How does a small protein hold on to a surface where oily side chains lie among charged ones? It has to cover the oily patches while giving any charge it buries a new partner in place of water. That is the problem this bacterial nucleotidyltransferase domain-containing protein poses for a 78-residue helical minibinder. All structures and binding outcomes here are predictions from modelled complexes, and none has been measured.

The target: MVTKQQIKQLTMKIVRDFNPVRVILFGSYGYGEPDENSDVDLLVVLPSVENRIRKSSEIHRSVFSGFPLDVIVYSEQSLNERLKKEDFFLREIIQKGQLLYETPDA

The starting binder: MSAAERELRALIEEVRGGFPRRRSGPGLEALLRLAARMSEEQRARVRANLREHARDMRYGRSPRMRERILRATADAAR

Modelled complex:
């Protein structure tokens, strides 16, 4: 199983390389019961994003985690727009997820 | 079933991924079960939410992430 220290180290690499506004842990490791097959699930909020899916792939490629990882990406603006529309999935992540990093300028 | 319910079920299947395979997952099953009992207002909210995710699904969400989306939607609709 993936440890808290491994998740912290991964988070700090993402912070260094991508300068996110926030990184939030969700899914089994954030608010469930992880097992040996569980991915680490991260929501990475960036100041701006042109293509969320492509940016997610870029983060995946740049980070050698050594364990299963799933990253979803939103810009701050697009996340706020989806939350105003009461997006059930993103609302659950914001309400129940574990905040791993938030930029001091937030 | 009503046309509105049929349309919602089709959208749920689109979010799931559409290909015939193992279809079960707790989120998918829960949401399909609720679809018949939703109010028109709740059905409209669920459809709007799933449409946004269906757009993202065309470009690469994993089957596991699709299931998480369906489960979160079912929990909210409950």
């Amino acid at each position: 199983m993936v440890t808290k220290q491994q998740i912290k180290q991964l988070t700090m690499k993402i912070v260094r390389d991508f300068n996110p506004v926030r990184v939030i842990l969700f899914g089994s490791y954030g608010y469930g019961e992880p097992d040996e097959n569980s991915d680490v699930d991260l929501l990475v909020v960036l100041p701006s994003v042109e293509n969320r899916i492509r940016k997610s792939s870029e983060i995946h490629r740049s980070v050698f985690s050594g364990f299963p990882l799933d990253v979803i990406v939103y810009s701050e603006q697009s996340l706020n727009e989806r939350l105003k529309k009461e997006d059930f999935f993103l609302r659950e992540i914001i309400q129940k997820g574990q905040l791993l990093y938030e930029t001091p300028d937030a | 079933m009503s046309a509105a319910e049929r349309e919602l079920r089709a959208l749920i299947e689109e979010v799931r991924g559409g290909f015939p395979r193992r279809r079960s997952g707790p989120g998918l099953e829960a949401l399909l079960r609720l679809a018949a009992r939703m109010s028109e207002e709740q059905r409209a909210r669920v459809r709007a939410n799933l449409r946004e995710h269906a757009r993202d699904m065309r470009y690469g969400r994993s089957p596991r992430m699709r299931e998480r989306i369906l489960r979160a939607t079912a929990d909210a609709a409950r």

The binder meets the target with its third and fourth helices and the loop between them. Each round mutates the working design, the best binder so far, and a residue belongs to the binder unless identified as the target's.

Round 1 makes D56W, R64K and T73M. D56, in helix 3, forms salt bridges with target R52 and R82. In helix 4, R64 pairs with target D39 and T73 rests on target F88. What do these mutations do to predicted affinity? They lower it, and the starting design stays. The variant has no reliable placement, but a tryptophan would leave the target's arginines without their aspartate partner.

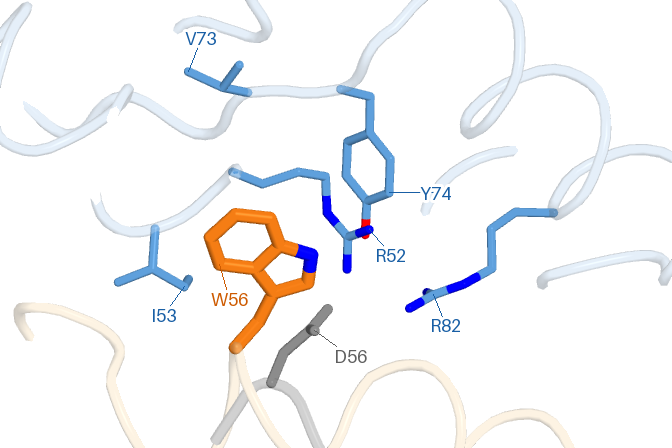
D56W overlaid on the earlier pose near target R52, Y74 and R82, with the old side chain gray, the new one orange and target residues blue. In every panel, a dashed line is a polar contact in that particular model; the text follows the consensus of the predictions, so the two can differ.

Round 2 makes R61N, R64H and R71D. The loop's R61 lies against target I72, while R64 and R71 pair with target D39 and E92. What verdict would you give? Strongly unfavourable: predicted binding falls far, with no settled pose. Removing positive charge from an acidic surface, and pointing an aspartate at a glutamate, are plausible causes.

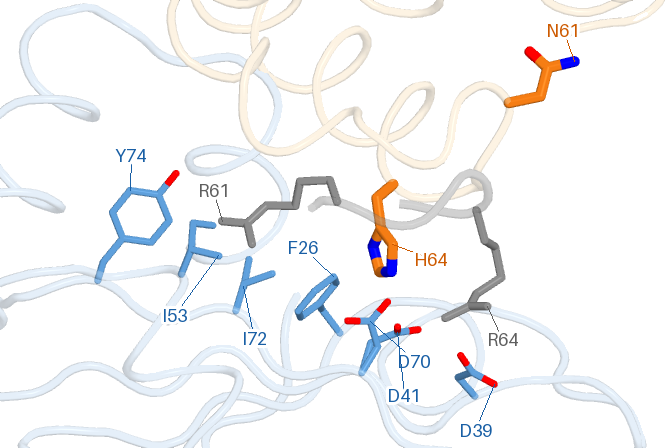
R64H and R61N overlaid on the earlier pose, near target D39, D41 and I72.

Round 3 makes E52N, R61I and M65L. E52 pairs with target R82, R61 touches target I72, and M65 reaches from helix 4 to target F26, D70, I72 and F89. Is this variant a poorer binder in the prediction? Yes, far poorer. Its placement is uncertain, so the lost salt bridge and the reshaped nonpolar contacts are all suspects.

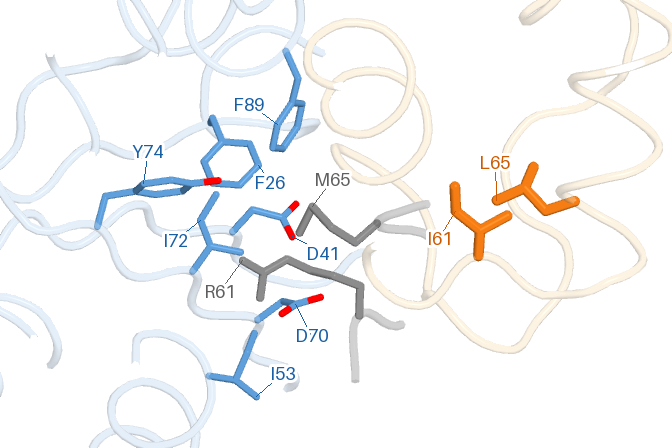
M65L and R61I overlaid on the earlier pose, near target F26, I72 and F89.

Round 4 makes H53Y, D56P and R68L. H53 hydrogen-bonds to target D87 and touches target F89, D56 pairs with the target's arginines, and R68 pairs with target D41. Does predicted binding go down? Yes, steeply, and no dependable complex emerges. Proline probably disrupts helix 3, and neither it nor leucine can form a salt bridge.

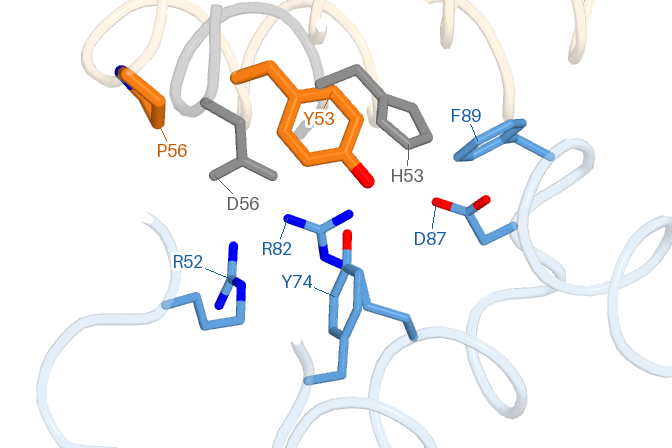
H53Y and D56P overlaid on the earlier pose, near target R52, R82 and D87.

Round 5 makes E52Y, R71K and A76F. E52 and R71 pair with target R82 and E92, and A76 sits against target F88. Would these count as affinity-maturing changes? No, they severely erode computed affinity. The pose is unresolved, though lysine at least keeps its charge, whereas tyrosine loses one and phenylalanine may crowd its neighbours.

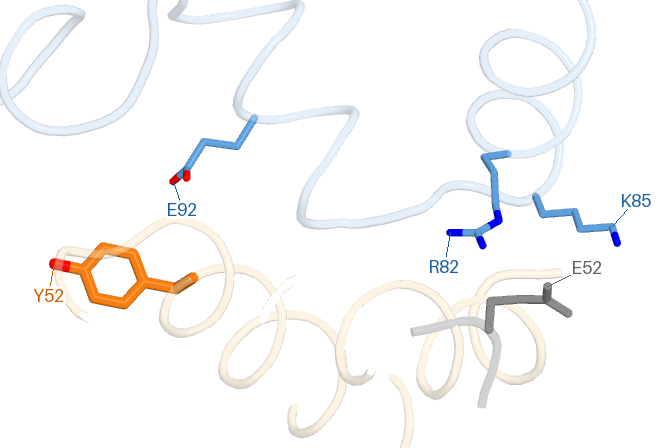
E52Y overlaid on the earlier pose, near target R82 and K85.

Round 6 makes R45G, N49H and D56Y, all in helix 3. R45 pairs with target E86, N49 hydrogen-bonds to the backbone of target F88, and D56 pairs with target R52 and R82. What happens to modelled affinity? It drops sharply, leaving no trustworthy pose. Glycine tends to loosen a helix, and polar anchors along this one are probably lost together.

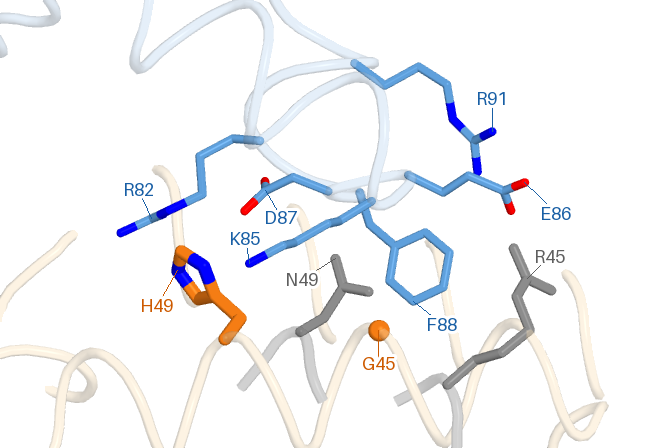
N49H and R45G overlaid on the earlier pose, near target E86, D87 and F88.

Round 7 makes I69Y, R71Y and A72N. I69 and A72 cover target F89, and R71 pairs with target E92. How would you judge this set? Very unfavourable for predicted binding. No convincing arrangement is found; larger side chains may keep helix 4 from lying close to the target's ring.

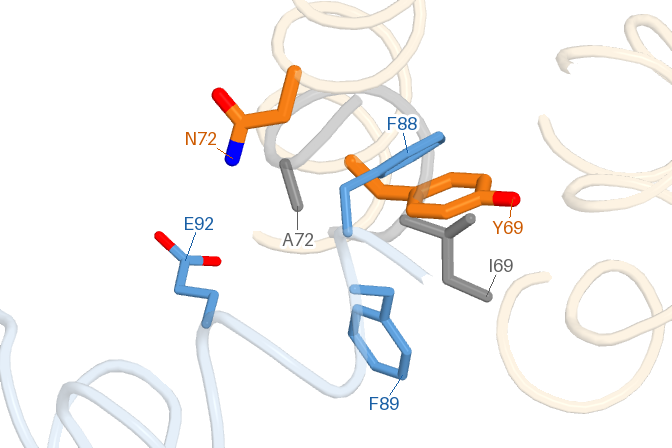
A72N and I69Y, with target F88, F89 and E92.

Round 8 makes V46F, E52K and M65S. V46 just grazes target F88, E52 pairs with target R82, and M65 fills the space by target F26 and F89. Is this expected to be a poorer binder? Yes, much poorer, with no clear pose. Lysine would face a like charge, and serine offers the target's rings little nonpolar surface.

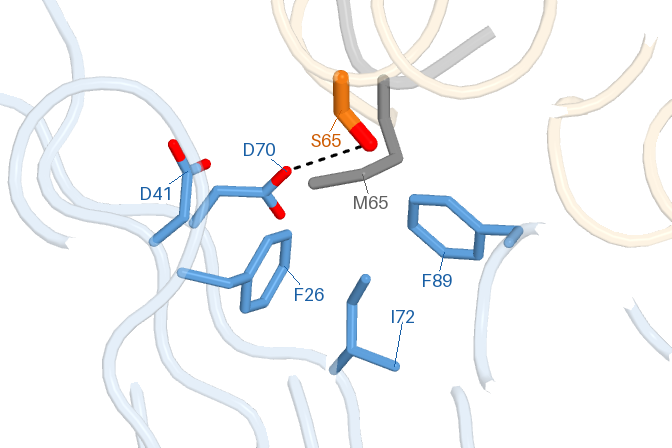
M65S, with target F26, I72 and F89.

Round 9 makes Y59K, R68Q and R71I. The loop's Y59 leans on target I53, while R68 and R71 pair with target D41 and E92. Does binding decline in the model? Yes, so the starting design still stands. K59 keeps the contact with target I53, Q68 makes only a hydrogen bond to target D41, and I71 finds no lasting partner. The lost salt bridges are the likely cost.

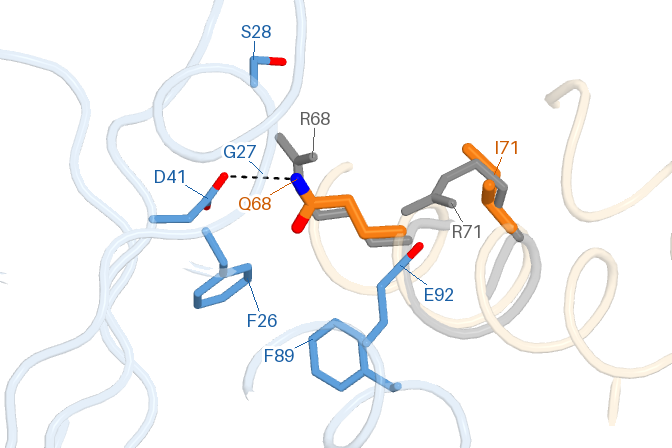
R68Q and R71I, with target D41, F89 and E92.

Round 10 makes S24A, A72S and T73Y. S24 has no regular contact with the target, A72 touches target F89, and T73 touches target F88. Is affinity predicted to mature? Yes, and this variant becomes the working design. S72 and Y73 keep those ring contacts and add hydrogen bonds to target E92 and D87, respectively, while A24 remains unengaged. Hydroxyls that reach acids beside the oily patch plausibly explain the gain, though helix 3's contacts also rearrange.

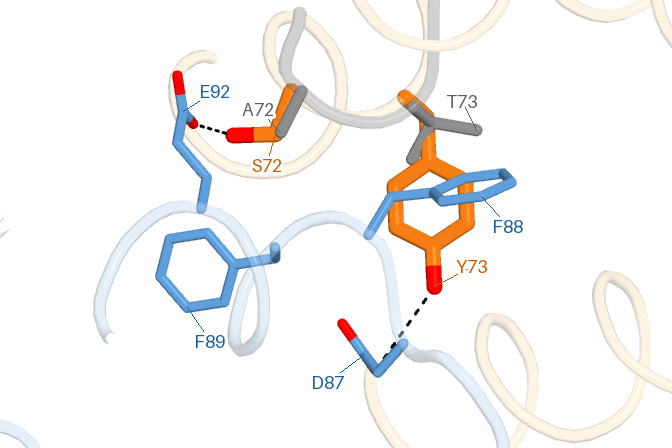
A72S and T73Y, with target D87, F88, F89 and E92.

Round 11 makes D56S, Y59W and I69F. D56 now pairs with target R52 and, like Y59, touches target I53; I69 covers target F89. What does this do to computed affinity? It lowers it greatly, and the pose becomes unreliable. Serine is small, so the trouble at position 56 may be lost charge, although the enlarged side chains could also be responsible.

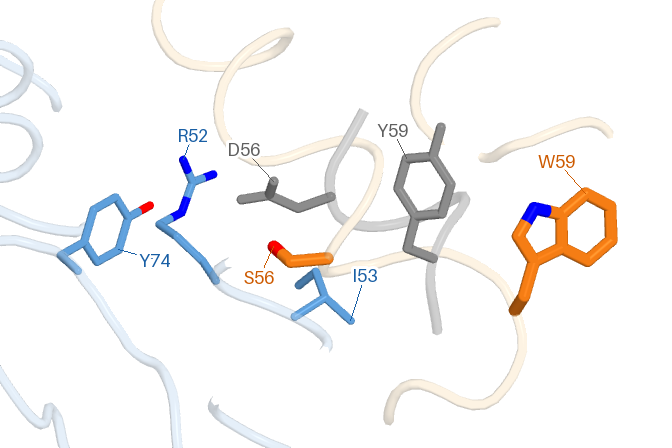
D56S and Y59W overlaid on the earlier pose, near target R52, I53 and Y74.

Round 12 makes H53N, G60S and M65I. H53 bonds to target D87, the loop's G60 has no stable contact, and M65 touches target F26, D70, I72 and F89. What is your verdict? Favourable: predicted binding rises, and all three mutations carry forward. The pose shifts, with N53 still bonding to target D87 and I65 touching target F26 and F89. S60 hydrogen-bonds to target D39 and D70, and D56 gains a bond to target Y74. Anchoring the loop may help, but no mutation is tested alone.

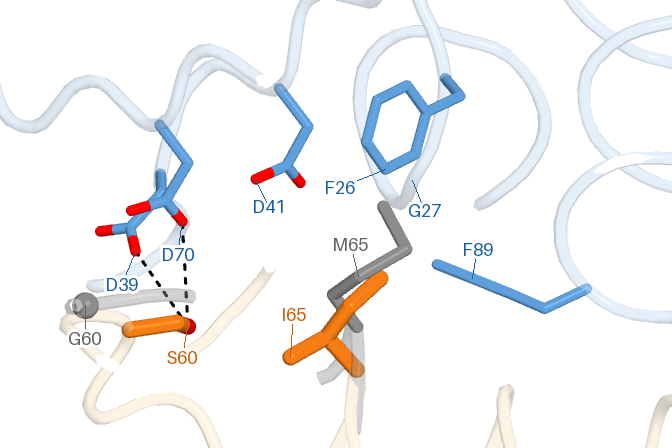
M65I and G60S, with the old binder overlaid on the new pose, near target F26, D39, D70 and F89.

Round 13 makes A36E in helix 2, and R66Y and L70F in helix 4. None of the old residues keeps contact with the target. Is the variant a poorer binder by prediction? No, it is better, and becomes the working design. The new side chains make no steady contact either, so the contacts do not directly explain the gain. The loop may settle differently: Y59 meets target H60, and the backbones of S60 and R61 bond to target D70 and D39.

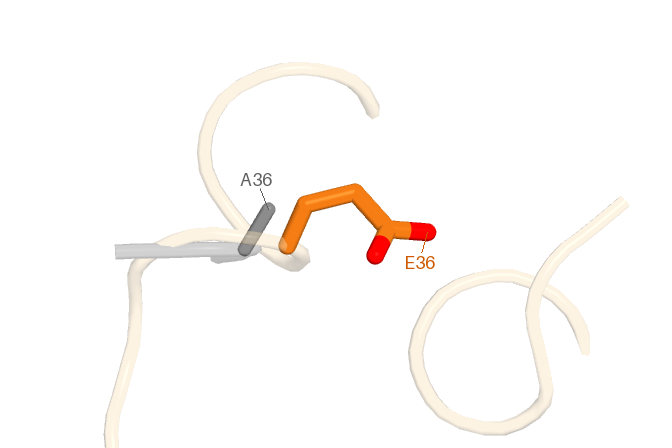
A36E, with no target residue close enough to be drawn.

Round 14 makes R45H, R55M and R61K. R45 pairs with target E86, R55 touches target I53 near the like charge of target R52, and R61's backbone bonds to target D39. Does modelled binding go down? Yes, by a lot. H45 still touches target E86 but forms no salt bridge, M55 and K61 only brush the target, and M57 leaves target F26 and D70. These losses seem to outweigh any relief from repulsion.

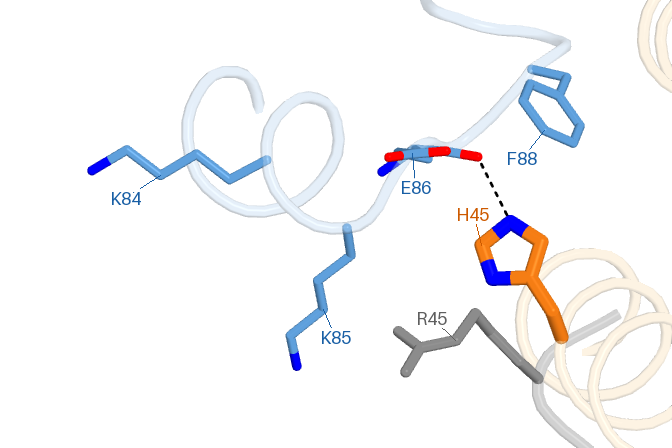
R45H, with target K85, E86 and F88.

Round 15 makes R55K, R64H and A76M. R55 touches target I53, R64 now bonds to target S28 and S38 and pairs with target D35, and A76 sits on target F88. Would you expect affinity to mature? No, the prediction is far worse. K55 keeps its contact and M76 spreads to target R91 and E92, but H64 engages nothing steadily, and D56 loses target Y74. Histidine probably lacks the reach and charge for arginine's network.

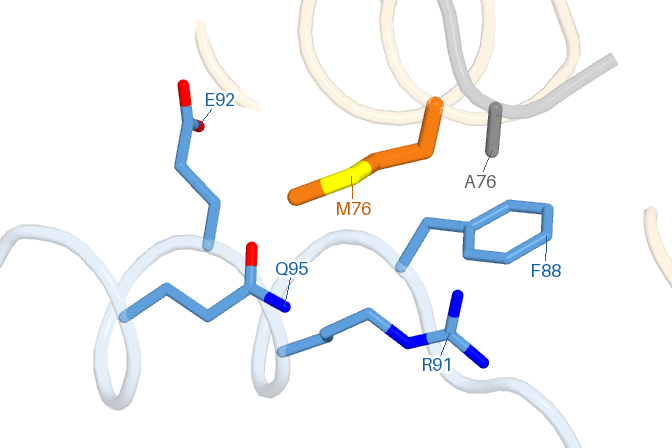
A76M, with target F88, R91 and E92.

Round 16 makes M57L, S60A and R61V. M57, in helix 3, touches target F26, D70 and F89; S60 bonds to target D39 and D70, and R61's backbone to target D39. What becomes of predicted affinity? It falls. L57 touches target I72 instead, A60 hardly reaches target D70, V61 disengages, and R58 loses target I53 and S56. The loop appears to come unmoored.

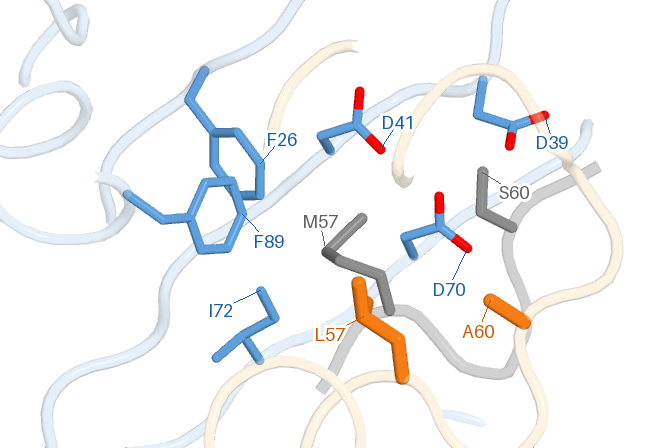
M57L and S60A, with target F26, D39, D70 and I72.

Round 17 makes S62R, S72F and Y73M. The loop's S62 only skims target D39, S72 now bonds to the backbone of target F89, and Y73 bonds to target D87 while covering target F88. How would you rate these? Strongly unfavourable in the prediction, with no credible pose. The hydroxyls at 72 and 73 disappear, and phenylalanine is probably too large for so close an approach.

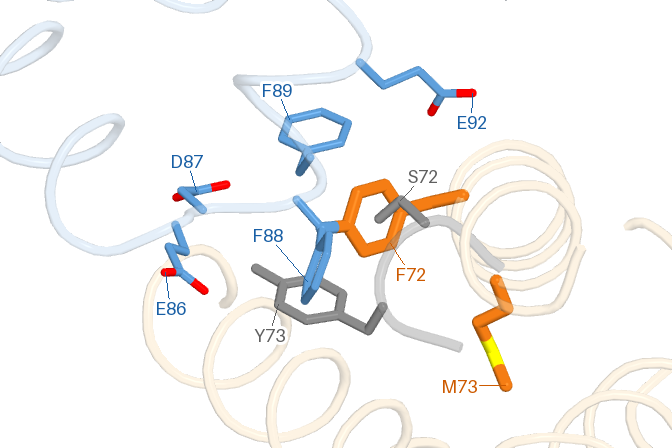
S72F and Y73M, with target D87, F88 and F89.

Round 18 makes N49T, R58A and S72G. N49 bonds to target R82 and the backbone of target K85 and E86. The loop's R58 bonds to target S56, S57 and the backbone of target I53, and S72 to the backbone of target F89. Is this predicted to be a poorer binder? Yes, far poorer, and its placement is uncertain. The shorter side chains probably cannot keep those hydrogen bonds, and glycine may weaken helix 4.

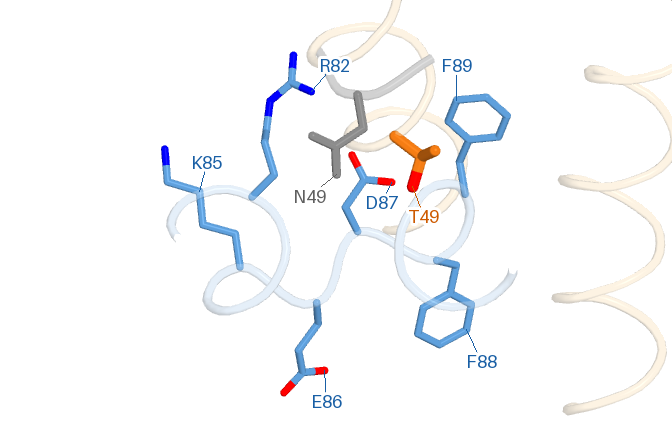
N49T, with target R82, K85, E86 and D87.

The best design overall comes from round 13 and carries S24A, A36E, H53N, G60S, M65I, R66Y, L70F, A72S and T73Y. It is predicted to bind far better than the start, with a confidently modelled interface.

Its sequence: MSAAERELRALIEEVRGGFPRRRAGPGLEALLRLAERMSEEQRARVRANLRENARDMRYSRSPRIYERIFRSYADAAR

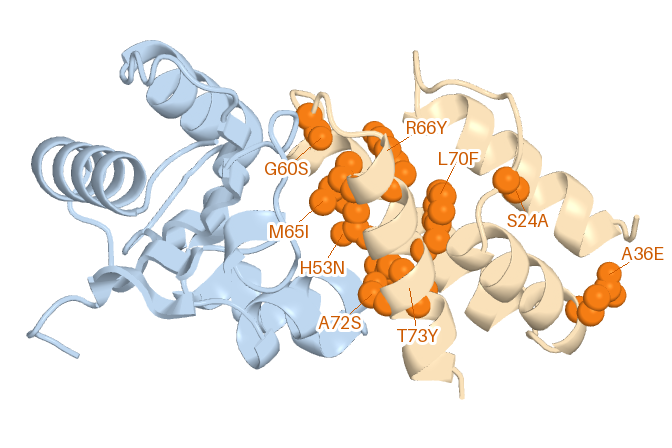
The final complex, with the target pale blue, the binder pale orange and side chains that differ from the start as orange spheres.

What does this target want? Since mutations always come in groups, each preference is an inference. The predictions favour nonpolar cover for target F26, F88 and F89, supplied by M57, I65, I69, Y73 and A76. They favour a small residue at 72, and hydroxyls at 72 and 73 that bond to the edge of that patch.

Around it, they favour matched polar partners: acids at 52 and 56 facing target R52, arginine at 45 for target E86, arginine at 64 for target D35 and its neighbouring serines, and asparagines at 49 and 53 along the target's loop around D87. In the binder's loop, R58 holds the target helix around S56, while S60 and the backbone of R61 hold target D39 and D70. The predictions argue against removing or reversing these charges, putting bulky residues at 69, 72 or 76, and placing proline or glycine in the contacting helices.